Substitutions in a minibinder against a YecA family protein

The surface covered by this binder consisted mostly of helices, with a short exposed strand and neighbouring loops. It belonged to a YecA family protein from Gammaproteobacteria.

Target sequence: MLSPAELHGCLCGLLGGGLRGGEEALMAELEQALDISLHGSMADAVGTLRARAVESIGEGSFDFQPLLPDEELELSQRIEAMAQWCRGFLSGYAQARVKSEGQGDAVLPDSAEALRDFAAISQAAIDDDEEEDSNAAEEAYYELYEYLRVAAMNVMLDAGVGGDAPVPRSNDG

Starting binder, 82 residues: KRIYIKPNEDSIDILYKVYVIISADDGESDDALEELEEIFDEFQESDDEEEKEKLLKEFLKLFFEYYPISDSVKRILLSYLD

In silico complex, binder last:
Amino acid sequence: MLSPAELHGCLCGLLGGGLRGGEEALMAELEQALDISLHGSMADAVGTLRARAVESIGEGSFDFQPLLPDEELELSQRIEAMAQWCRGFLSGYAQARVKSEGQGDAVLPDSAEALRDFAAISQAAIDDDEEEDSNAAEEAYYELYEYLRVAAMNVMLDAGVGGDAPVPRSNDG
Amino acid sequence: KRIYIKPNEDSIDILYKVYVIISADDGESDDALEELEEIFDEFQESDDEEEKEKLLKEFLKLFFEYYPISDSVKRILLSYLD
């Protein structure tokens, strides 16, 4: 059963790996990267998620959010979803890079760092069941969440998602 | 308690592919790629679950040794690969 987190991660990874083109191209690459078949309401959801990712990164809005469960799920389930999101991202990124066959430049240092970090997060777990309610673990999860959100956005920005220009200069105020 | 790296063999194929992509543009990574490829091949050929677990840990340790994670994430995720 494909998780929403893994699907959204893979969509973002395809975009971050350089996949451009329309919704049909994205659907085909998602099916290949995840070895799945998309149809019906799931295909509609993919179209919506793609549009939102492109919009959230363009125009300097910076409100991109990975599709991860909220605080109603136990921390262990949220960590598992985050790991699945990162696994999806890596799969999509790799798929997009293979399709370009070196047509693009070398992987940028910041993107390579994000990929290494996502590799580690894809292996993340919490200490067994007994300590799921620790406040320190909750804070660690949200630090990872914030890191993941920003890092994914930067990889996609560097790939040109949402515009033709490099990442805009941020307002220092 | 904390969030830590727990080896997961389901991701080793993807990690290997990502590593190859990251290292393809770096001439110094040829030796690293050969070492990781050897461990990956041994993992894929092994029928011994205890040996596979050791190989997976060795693969991940070497992977992150050649391409370390950022300080931001390292501060949060404790290494479990010691």

All structures and binding outcomes here were computed, not measured. Each trial changed the parent, meaning the best binder up to that point.

1. For I22L, the model predicted improved binding. This residue in the binder's first helix shifted from target L115 to A112, while binder I14 gained contact with target R87, and binder D25 with target V107. Leucine branches farther from the backbone, which may have helped the helix settle. I22L was carried forward.

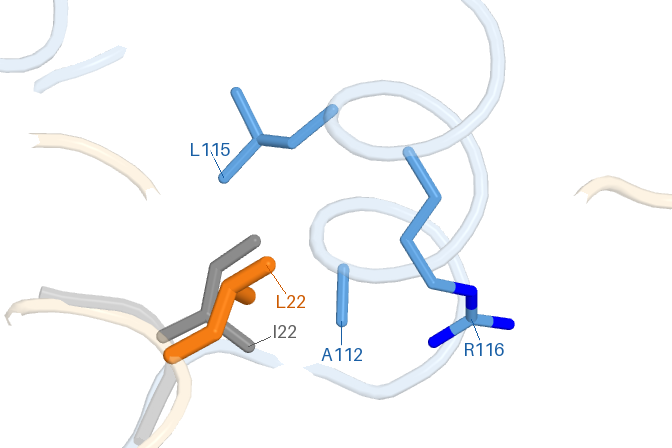
I22L near target A112, L115 and R116, with the old side chain gray, the new one orange and target residues blue. In every panel, a dashed line is a polar contact in that particular model; the discussion ignores those that don't recur across predictions.

2. K1L, Y4R and S11M were made together, and predicted binding weakened. L1 reached target E130, E132 and A137, R4 formed a salt bridge with target D127, and M11 traded a hydrogen bond to target Q123 for packing. However, binder I3 lost target Y141 and L144. That hydrophobic loss may have outweighed the gains, though no single substitution could be blamed.

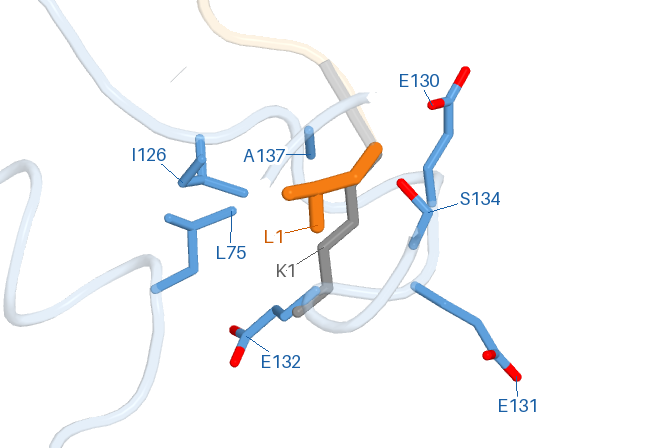
K1L with target L75, I126, E130, E131, E132, S134 and A137.

3. With K17Y, computed binding deteriorated against the parent. The first-helix lysine only grazed target A94, and tyrosine found no lasting partner. The contacts did not explain the decline.

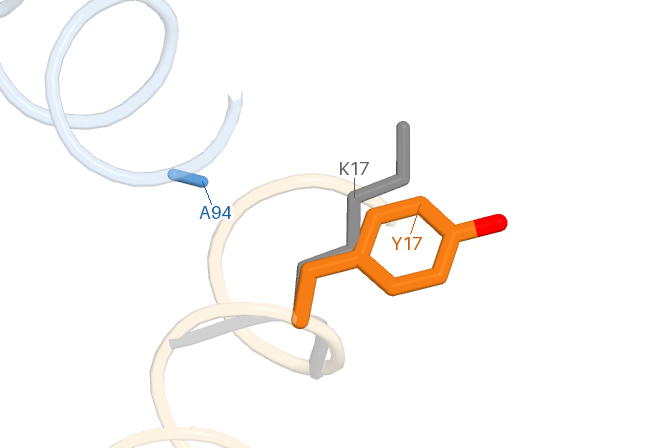
K17Y beside target A94.

4. Relative to the parent, I5L seemed to leave modelled complex formation unaffected. In the binder's strand, isoleucine brushed target A120 and Q123, whereas leucine rested against Q123. Either hydrophobic shape apparently served, and I5 stayed.

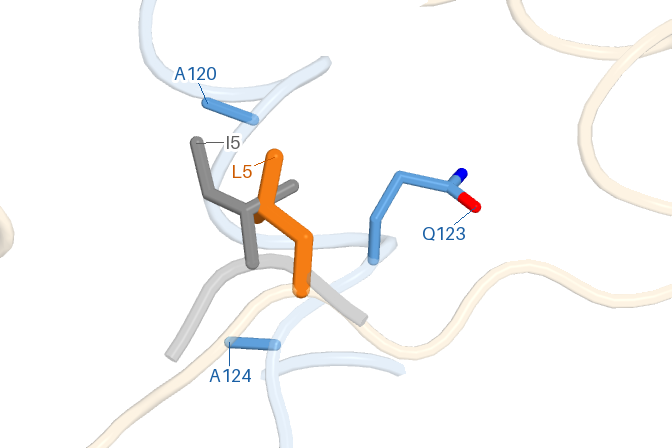
I5L near target A120, Q123 and A124.

5. The prediction for R2P was stronger binding. Proline, which has no backbone NH, gave up the backbone hydrogen bond with target D127 and only skimmed A125 and I126. Meanwhile, binder Y4 gained a hydrogen bond to target D127, and binder L77 met target I121. Proline may have stiffened the loop leading into the strand. R2P was kept.

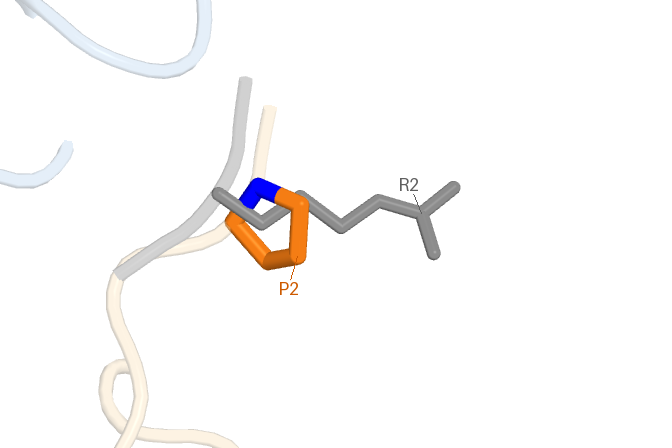
R2P, with no target residue close enough to draw.

6. Y4I, I14P and D25S came together, and predicted binding was enhanced. I4 kept the backbone hydrogen bond with target A125 but lost tyrosine's bond to D127. In the first helix, P14 still lay against target L90 and S91, and S25 still bonded to the backbone of target V107. Binder D10 and S11 gained contact with target R87, and binder V18 with target L115, suggesting a better-seated helix. All three substitutions were carried forward, their separate contributions unknown.

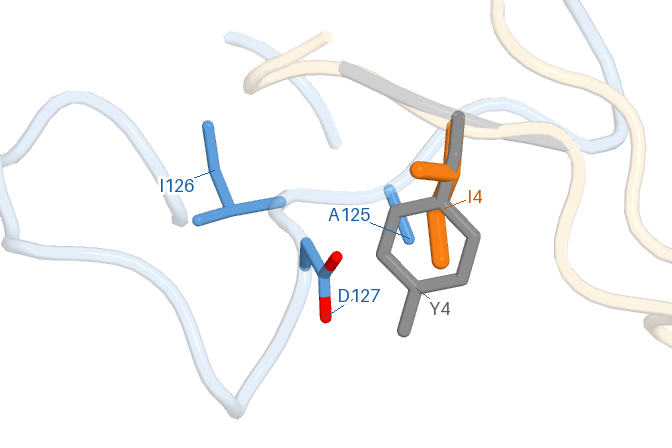
Y4I alongside target A125, I126 and D127.

7. With I5V, L15F and I69T, computed binding fell far below the parent's. V5 met target A120, the bulkier F15 spread from target A119 to A120 and Q123, and T69 loosened its loop's hold on A120. Binder N8 lost its hydrogen bond to target Q123, and binder D10 its salt bridge to target R87. Crowding or lost hydrophobic packing could have been responsible, but the substitutions were not tested separately.

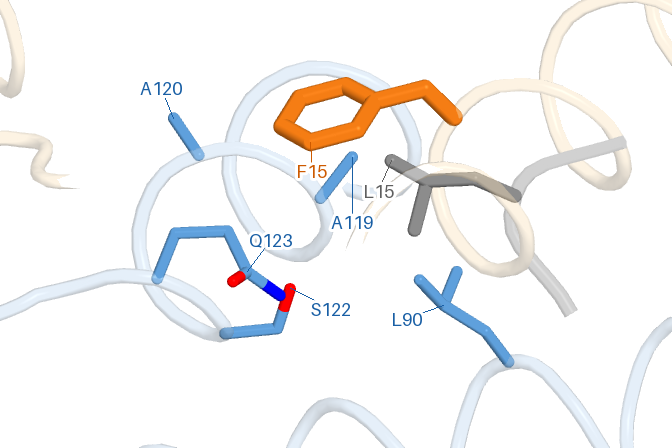
L15F among target L90, A119, A120, S122 and Q123.

8. Compared with the parent, I12G appeared to strongly disfavor the modelled complex. Neither residue made sustained contact with the target, so the interface offered no explanation. Glycine may have destabilized the first helix through its flexibility or by removing internal packing.

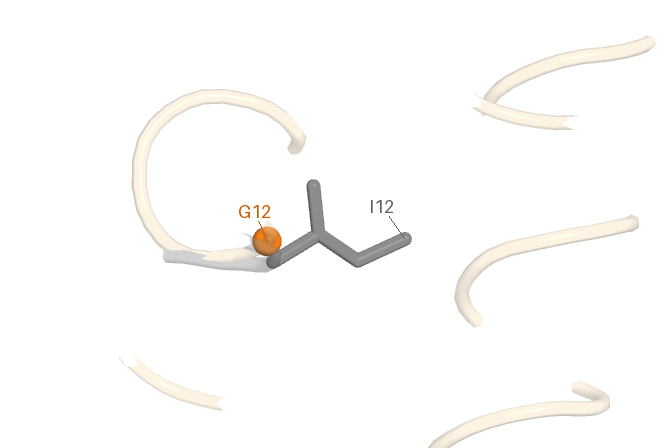
I12G, with no target residue within drawing range.

9. For L77V, the model returned essentially unaltered binding. Shortening this loop residue removed its contacts with target A120 and L144, but binder V73 picked up L144, perhaps compensating. The parent kept L77.

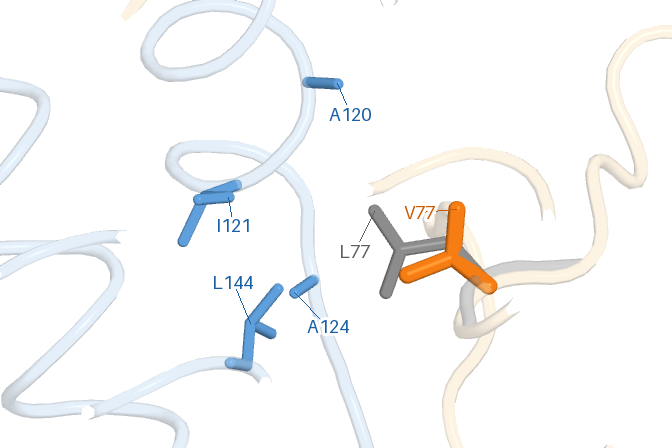
L77V near target A120, I121, A124 and L144.

10. The binder received S70R, and a large predicted impairment followed. The loop serine had hydrogen-bonded to target D117 through both backbone and side chain. Arginine kept the backbone bond, reached target Y147 and formed a salt bridge with target E113, but lost the side-chain bond. A small, well-placed hydroxyl was apparently worth more than a flexible charge pair.

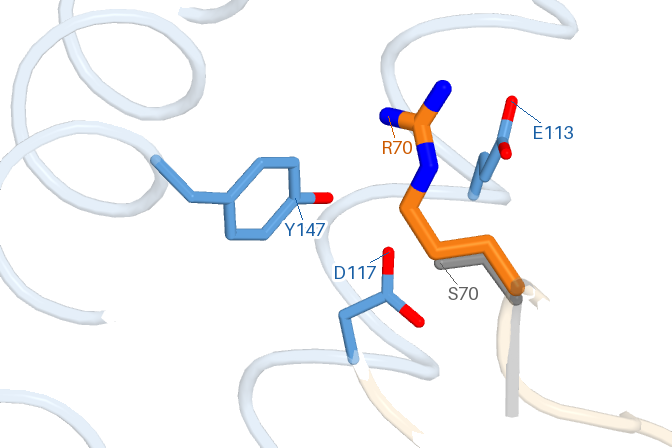
S70R with target E113, D117 and Y147.

11. With K1Y, computed binding held steady. Both N-terminal residues made only glancing contact with target D127 and E130, which probably left side-chain chemistry little to influence. Binder P2 gained contact with target A136, but K1Y was not adopted.

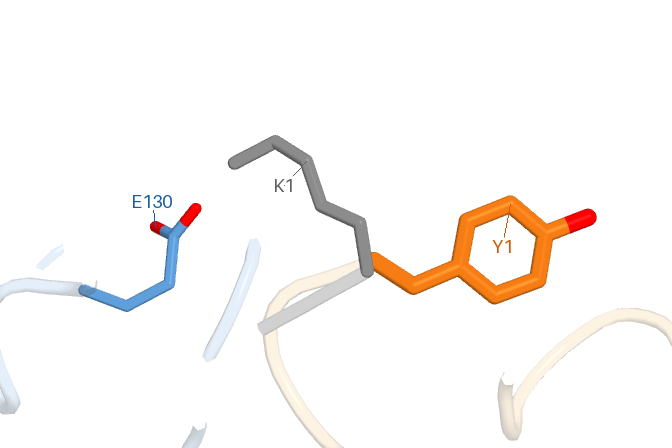
K1Y beside target E130.

12. Against the parent, P14V seemed to make little difference to predicted complex formation. Valine covered target L90 and S91 as proline had, suggesting that either compact nonpolar residue suited this patch. P14 remained.

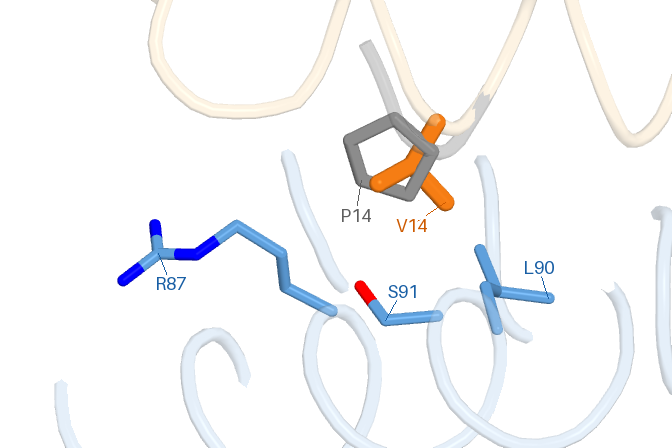
P14V near target R87, L90 and S91.

13. The model's answer for D10K was roughly unchanged binding. Reversing this first-helix charge removed the salt bridge with target R87, although lysine still lay against it. The bridge may have contributed little, or a new hydrogen bond from binder S11 to target Q123 may have offset its loss. D10 was retained.

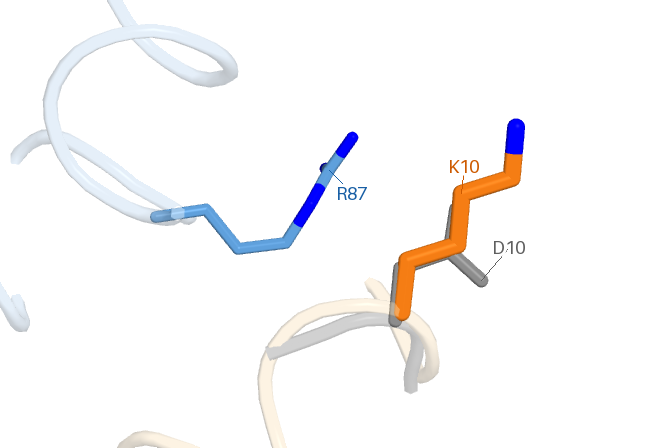
D10K next to target R87.

14. I4A was introduced, with no net effect on predicted binding. Alanine gave up packing against target D127 but preserved the backbone hydrogen bond with target A125. This strand position seemed to work mainly through its backbone. The parent kept I4.

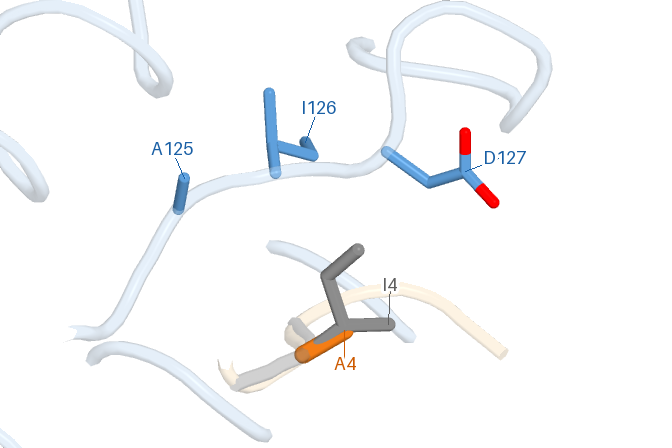
I4A alongside target A125, I126 and D127.

15. With L77Q, computed binding declined. Like valine, glutamine lost target A120 and L144 while binder V73 picked up L144. This time, however, binder I3, I69 and I76 also lost target L144, A120 and A140, respectively. A polar amide may have disturbed a hydrophobic cluster that tolerated valine.

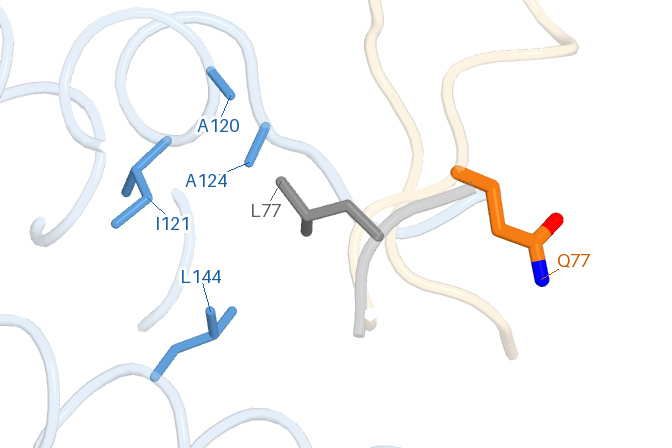
L77Q near target A120, I121, A124 and L144.

16. Relative to the parent, I3V was predicted to sharply disfavor complex formation. Isoleucine had reached from the binder's strand to target I79, A140, Y141 and L144, whereas valine contacted only target I126. Being a carbon shorter, it probably could not fill that hydrophobic pocket.

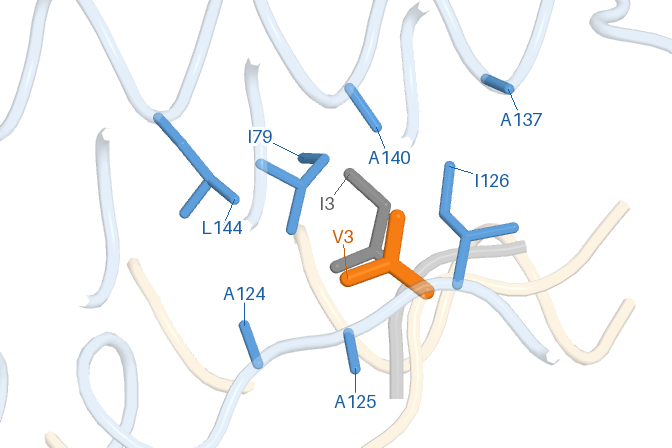
I3V with target I79, A124, A125, I126, A137, A140 and L144.

The best design overall came from trial 6 and carried R2P, Y4I, I14P, I22L and D25S. Its predicted binding was far better than the starting binder's, and its interface was modelled with confidence.

Final sequence: KPIIIKPNEDSIDPLYKVYVILSASDGESDDALEELEEIFDEFQESDDEEEKEKLLKEFLKLFFEYYPISDSVKRILLSYLD

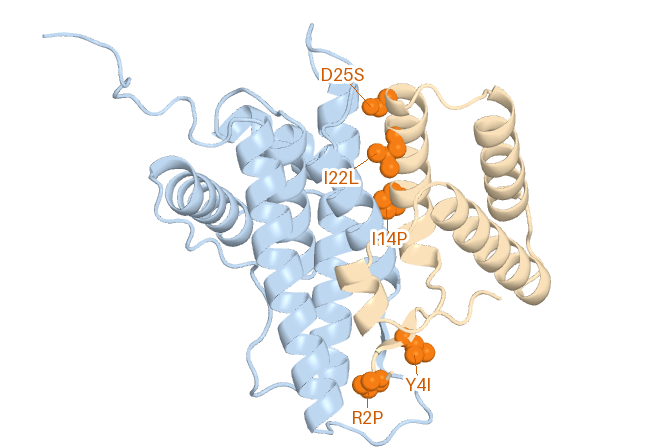
The final complex, with the target pale blue, the binder pale orange and side chains that differ from the start as orange spheres.

For this target, the predictions favored a binder strand paired through backbone hydrogen bonds with target Q123, A125 and D127, with isoleucine at binder position 3 reaching the pocket around target L144. They also favored a small hydrogen-bonding serine at position 70, facing target D117, and a hydrophobic residue at 77. Along the binder's first helix, they preferred leucine to isoleucine at 22 and accepted proline or valine at 14. Binder F63, F64, V73 and I76 covered more of the target's helices but were never varied.

Binder positions 1, 4, 5 and 10 each tolerated the single substitution tried there. The changes to avoid were shortening I3, or placing arginine at 70, glutamine at 77, glycine at 12 or tyrosine at 17, along with the combinations K1L/Y4R/S11M and I5V/L15F/I69T. New salt bridges did not rescue predicted binding when the packing of binder I3 or the side-chain hydrogen bond of binder S70 was compromised.